User: The target is 2,4-dihydroxyhept-2-ene-1,7-dioic acid aldolase from Alphaproteobacteria, or possibly one domain of it: MKISESRVETQNAGRYLAQLCKHFAHKLPVELDDTVGSIAFSIGICRLEAQPAALLMRCESPDAAALDQLQTVIADHVARFGWREAPEIVWRSR

The starting design is a 64-residue minibinder: SEEIRREVREFYNRFANKEGLNSSQKIELFRRFAEKVRARGESEEFLDDLPDIFFDVVEEMQQQ

Folding the sequences together gives this model.
């Protein structure tokens, strides 16, 4: 299992969590409970938590290629929803 | 909601080439569209919904 995490500094974490979950719930299994959510992809799972000043993201995939794909999908969607502030997204391997 | 979706289609058709747009190009096109809508004085709630509307429409058009 390969894991990466990102802490996105933003005042809009709650909105991004809701938007990501709403967007993917259309096609994929999604859990959203208050400030914590998860999105189950065929290539792995993305777990999210909205804090007042950050969106925490954790991607878990069976291999490095799948993890890279999952990171890219999540980052692209955060960039779409965060178009006004253009938040910086940096991934760290665990 | 149908009116804004029509606007997205018209906007996409003005800028997309025959091969469609890659991910980076779609985000850039979205920013241009969103700024035009924002300039009209739409609510923040409406602006929050724009990414989903825009990308849903663009994805539909590129699949056809």
């Amino acid at each position: 299992m390969k894991i990466s995490e990102s802490r996105v500094e933003t005042q809009n974490a709650g909105r991004y969590l809701a938007q990501l979950c709403k967007h993917f719930a259309h096609k994929l299994p999604v859990e959203l409970d208050d400030t914590v959510g998860s999105i189950a992809f065929s290539i792995g799972i993305c777990r999210l938590e909205a804090q007042p000043a950050a969106l925490l993201m954790r991607c878990e995939s069976p291999d490095a290629a799948a993890l890279d794909q999952l990171q890219t999908v999540i980052a692209d969607h955060v960039a779409r929803f965060g178009w006004r502030e253009a938040p910086e997204i940096v991934w760290r391997s665990r | 909601s149908e009116e804004i979706r029509r606007e997205v289609r018209e906007f996409y058709n003005r800028f997309a080439n025959k091969e469609g747009l890659n991910s980076s190009q779609k985000i850039e096109l979205f920013r241009r569209f969103a700024e035009k809508v924002r300039a009209r004085g739409e609510s923040e709630e409406f602006l929050d919904d724009l990414p989903d509307i825009f990308f849903d429409v663009v994805e539909e058009m590129q699949q056809q």

What is the site like?

Expert: It is mostly helical, mixing the target's aromatic Phe81 and Trp83 with its basic Arg15, Arg80 and Arg84 and polar Gln19 and His23. The binder meets it with helices 2 and 3. All structures and outcomes here are computed, so experiments might show something different.

User: Does A34R increase binding, decrease it or leave it unchanged?

Expert: It decreases predicted binding. The binder's Ala34, in helix 2, rests against the target's Trp83, and with arginine there is no reliable model of the complex. A long, charged side chain may not fit.

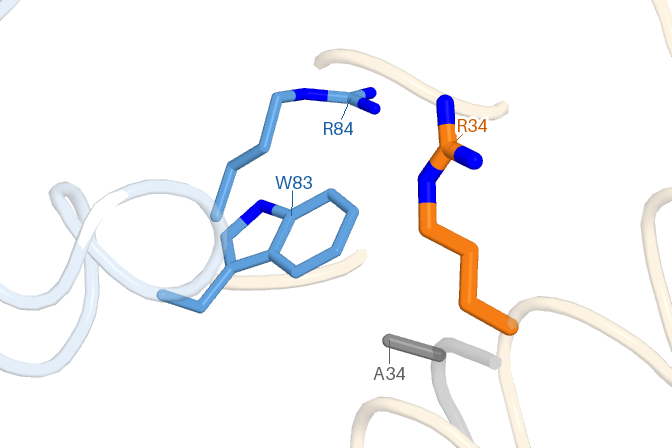
A34R near the target's Trp83 and Arg84, with the old side chain gray, the new one orange and target residues blue. Each close-up shows one of several predicted models, with close polar atoms joined by dashes; the text goes by what most predictions agree on, which may be fewer bonds.

User: Where does F30V land relative to the running best?

Expert: Far below it in the predictions. Phe30, in binder helix 2, also lies against the target's Trp83, and valine leaves the binder's placement uncertain. It probably cannot replace the ring's broad surface.

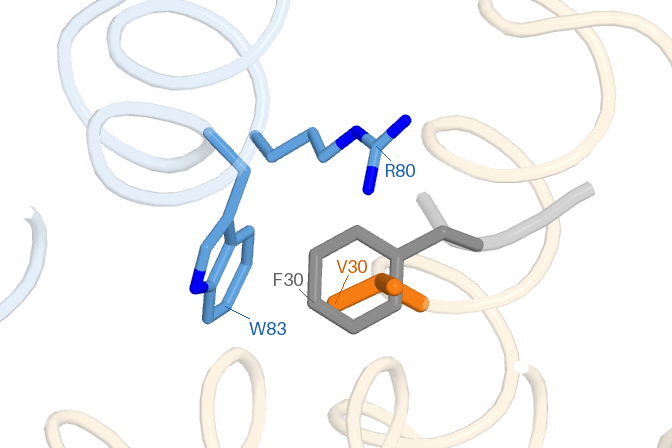
F30V with the target's Arg80 and Trp83.

User: Does binding survive A34L intact?

Expert: No, it is predicted to weaken. Leucine, like arginine, yields no dependable pose. Since a nonpolar replacement also loses, the space beside the target's Trp83 seems to suit something as small as alanine.

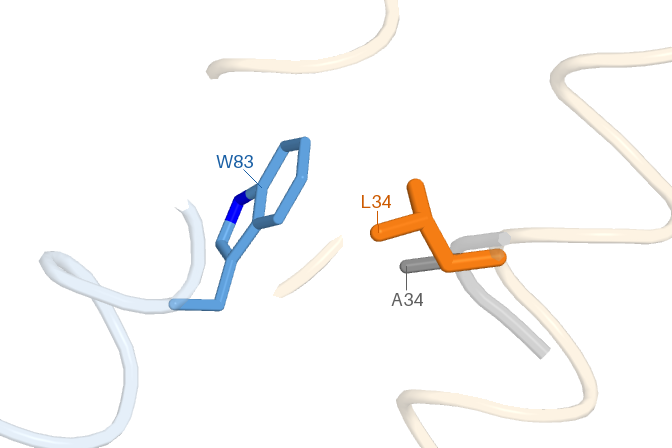
A34L with the target's Trp83.

User: Does E19S outperform the running best?

Expert: Yes, it is predicted to, and it becomes the running best. Neither glutamate nor serine at this binder loop position holds a target contact. Elsewhere, the binder's Ile27 and Glu35 gain packing against the target's Arg80 and Trp83, respectively. The effect looks indirect, and the contacts don't reveal its cause.

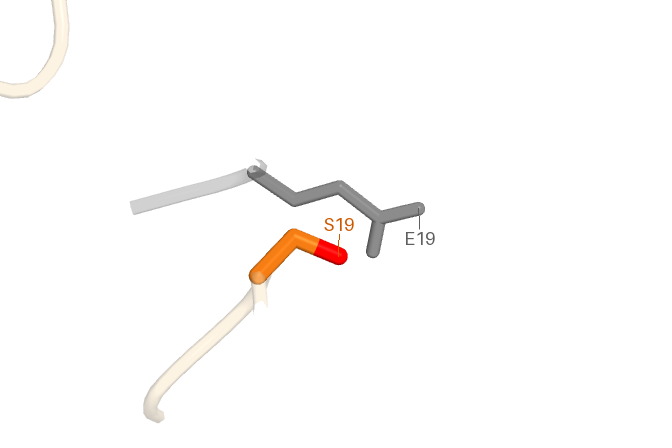
E19S, with no target residue near enough to draw.

User: Does F30T+R38E+D48E hold the target more firmly?

Expert: No, less firmly, as modelled. The binder's Thr30 gives up phenylalanine's contact with the target's Trp83. Binder Glu38 turns a like-charge pairing with the target's Arg84 into a salt bridge. Binder Glu48 keeps a backbone hydrogen bond with the target's Gln19 and touches Arg15, but loses aspartate's salt bridges to Arg15 and Arg84. No single mutation can be blamed.

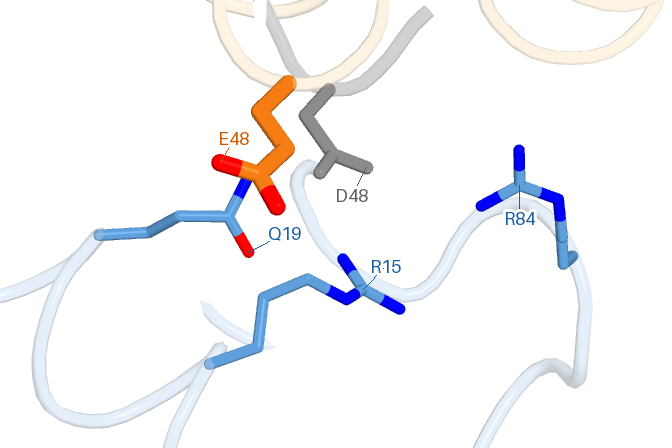
D48E with the target's Arg15, Gln19 and Arg84.

User: Is P51K a gain or a loss?

Expert: A large predicted loss. Pro51, in binder helix 3, sits against the target's Arg80 and Phe81, whereas lysine meets Trp83. The binder's Asp48 also loses its salt bridge to the target's Arg15. A positive charge is probably unwelcome among these arginines.

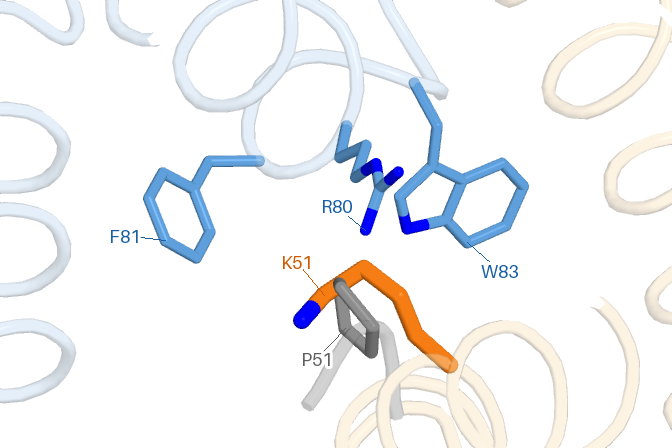
P51K with the target's Arg80, Phe81 and Trp83.

User: How would you classify the effect of I27A?

Expert: Computed binding decreases. Ile27, in binder helix 2, leans on the target's Arg80, which alanine seems too short to reach. The hydrogen bond from the binder's Ser23 to the target's Asp76 disappears too.

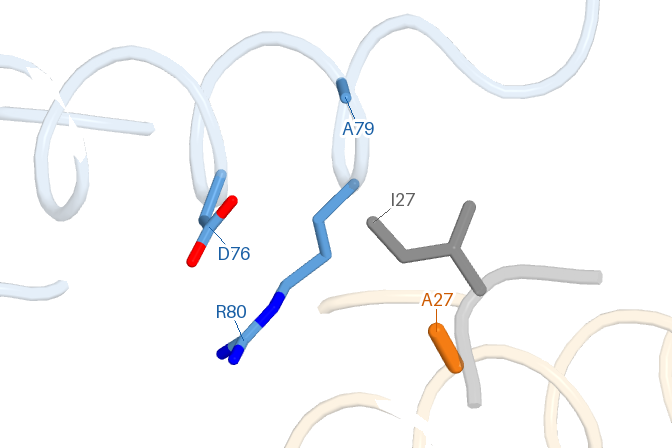
I27A with the target's Asp76, Ala79 and Arg80.

User: Where does D52W rank against the running best?

Expert: Far below it, by prediction. Asp52, in binder helix 3, hydrogen-bonds to the target's His23, while tryptophan gives no trustworthy complex. The bulky ring may crowd a spot suited to a small hydrogen-bond acceptor.

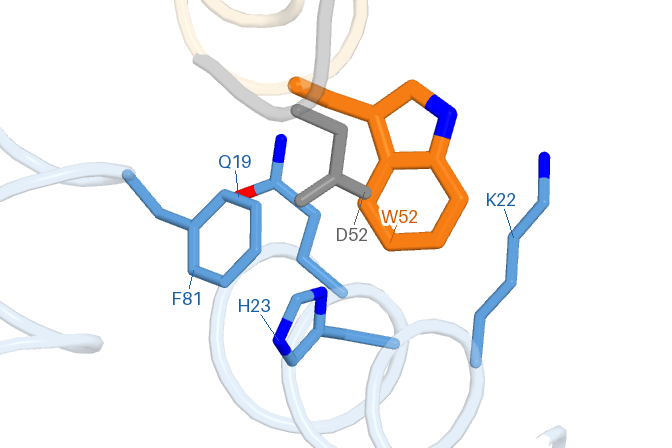
D52W with the target's Gln19, Lys22, His23 and Phe81.

User: Does binding hold up under R31K?

Expert: No, it is expected to weaken sharply. Arg31, in binder helix 2, only grazes the target's Trp83, and lysine makes no lasting contact. The binder's Ser23, Glu35 and Arg38 lose contacts along the same helix. Charge is conserved, so arginine's reach or hydrogen bonding may matter, though its faint contact hardly explains the drop.

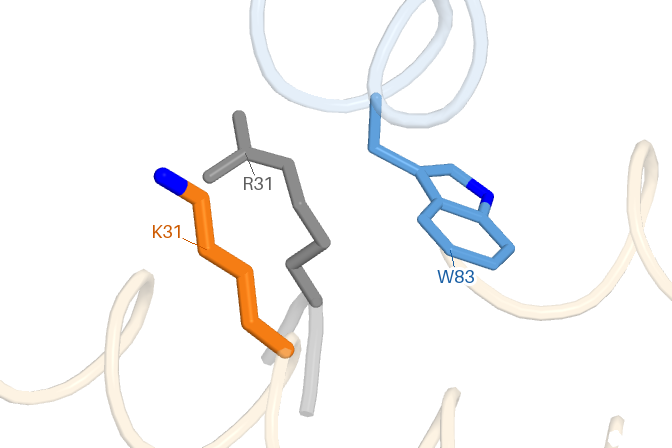
R31K with the target's Trp83.

User: Does L47Q beat the running best?

Expert: No, it is predicted to underperform badly. Leu47, in binder helix 3, just brushes the target's Trp83 and Arg84, yet glutamine leaves the docking unresolved. Perhaps leucine supports the binder's own hydrophobic packing.

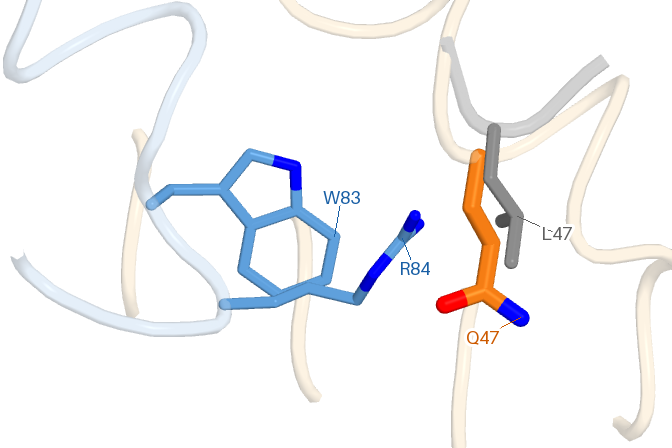
L47Q with the target's Trp83 and Arg84.

User: Is the target bound more firmly with E44Q+L47K+D52E?

Expert: No, much less firmly in the model. The binder's Gln44 lacks glutamate's salt bridge to the target's Arg84, and binder Lys47 loses leucine's light contacts. Binder Glu52 keeps the hydrogen bond to the target's His23 and packs against it too. Making helix 3 less negative plausibly hurts, but the mutations are not separated.

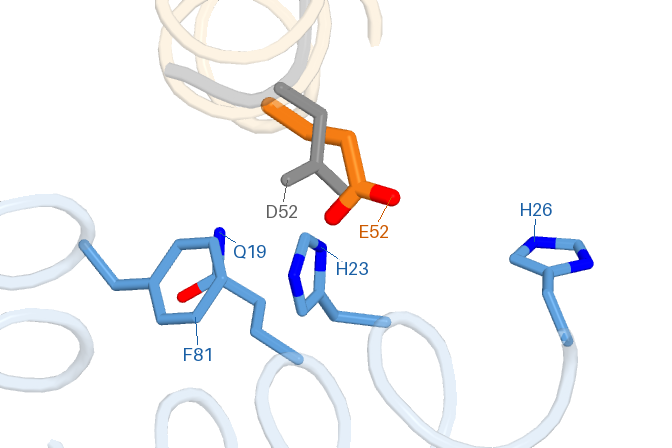
D52E with the target's Gln19, His23, His26 and Phe81.

User: Would you call F55V a gain or a loss?

Expert: A large loss, as computed. Phe55, in binder helix 3, lies against the target's Arg80, and with valine no convincing pose emerges. Aromatic rings pair well with arginine, which may be what valine misses.

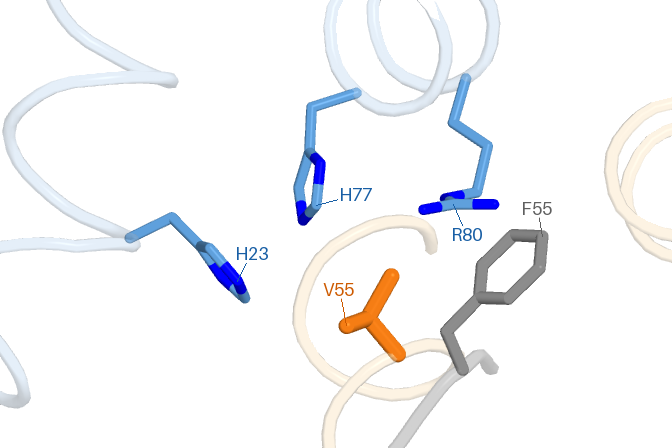
F55V with the target's His23, His77 and Arg80.

User: Is binding increased, decreased or unchanged by S23N?

Expert: Increased, by prediction, so S23N joins E19S in the running best. Ser23, in binder helix 2, hydrogen-bonds to the target's Asp76. Asparagine packs against that residue and hydrogen-bonds to both its backbone and the target's Arg80. The longer amide can donate and accept, apparently outweighing some packing lost elsewhere. The binder's Lys26 now lies near the target's Arg80.

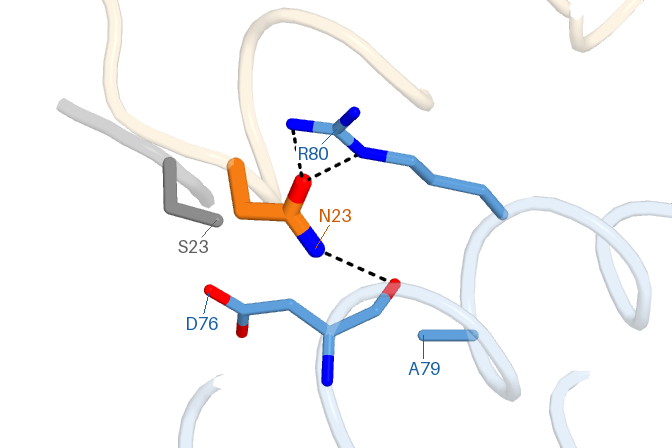
S23N with the target's Asp76, Ala79 and Arg80.

User: Where does K26M land?

Expert: Far below the running best in predicted binding. Methionine removes the like charge beside the target's Arg80 but makes no stable contact itself, and the binder's Asp52 loses its hold on the target's His23. Relieving repulsion ought to help, so the local contacts don't explain this.

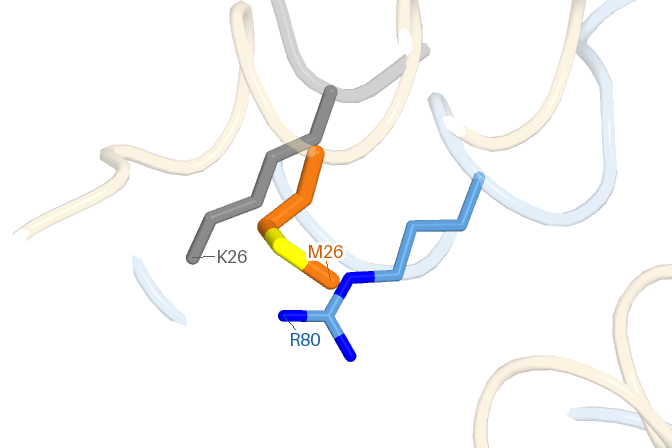
K26M with the target's Arg80.

User: Does binding survive F15Y+P51V+I53P?

Expert: Yes, and it is predicted to improve, making this design the running best. The binder's Pro51 touches only the target's Phe81 at this stage, while valine reaches Arg80 too. Binder positions 15 and 53 have no consistent target contact before or after. The binder's Leu47 gains packing, and its Asp48 a hydrogen bond, with the target's Trp83. The credit belongs to the mutations as a set.

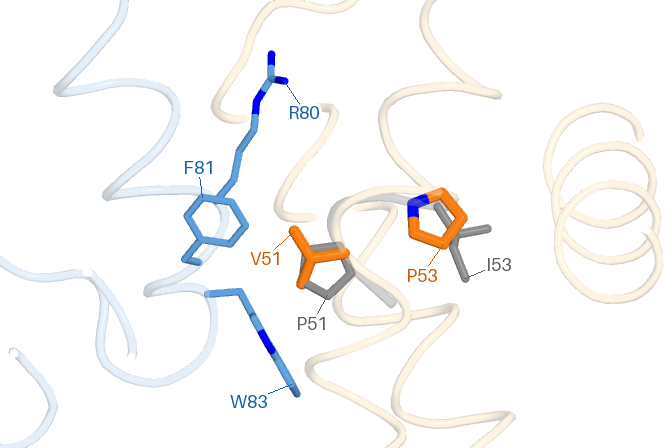
P51V and I53P with the target's Arg80, Phe81 and Trp83.

User: Does V51I outperform the running best?

Expert: No, they are predicted to perform about alike, so valine stays. Isoleucine keeps contact with the target's Phe81 and trades Arg80 for Trp83. Either branched, nonpolar side chain seems to fit.

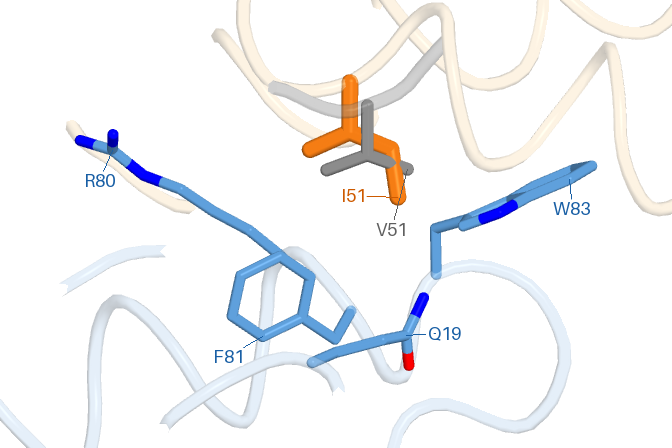
V51I with the target's Gln19, Arg80, Phe81 and Trp83.

User: Which design is best overall?

Expert: The one carrying F15Y+E19S+S23N+P51V+I53P, with predicted binding far better than the start: SEEIRREVREFYNRYANKSGLNNSQKIELFRRFAEKVRARGESEEFLDDLVDPFFDVVEEMQQQ

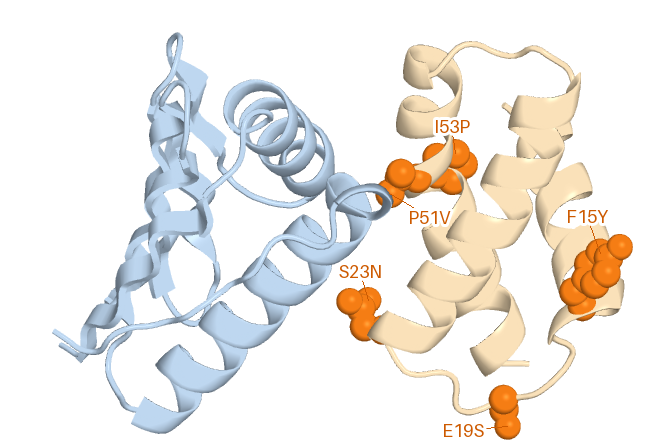
The final complex, with the target pale blue, the binder pale orange and side chains changed from the start as orange spheres.

User: What does this target want from a binder?

Expert: The predictions favor nonpolar packing around the target's Trp83, supplied by the binder's Ile27, Phe30, Leu47 and small Ala34, with Arg31 bonding to that tryptophan's backbone. They favor valine or isoleucine at binder position 51 against the target's Phe81, and an aromatic ring at 55 against its Arg80.

Around that core, they favor acidic and polar partners: the binder's Glu44, Asp48 and Glu59 for the target's arginines, Asp52 for the target's His23, and Asn23 for the target's Asp76 and Arg80.

They disfavor bulk at binder positions 34 and 52, smaller side chains at 27, 30 and 55, polarity at 47, and lysine at 31 or 51. They also prefer the binder's Lys26 to methionine, despite the like charge nearby.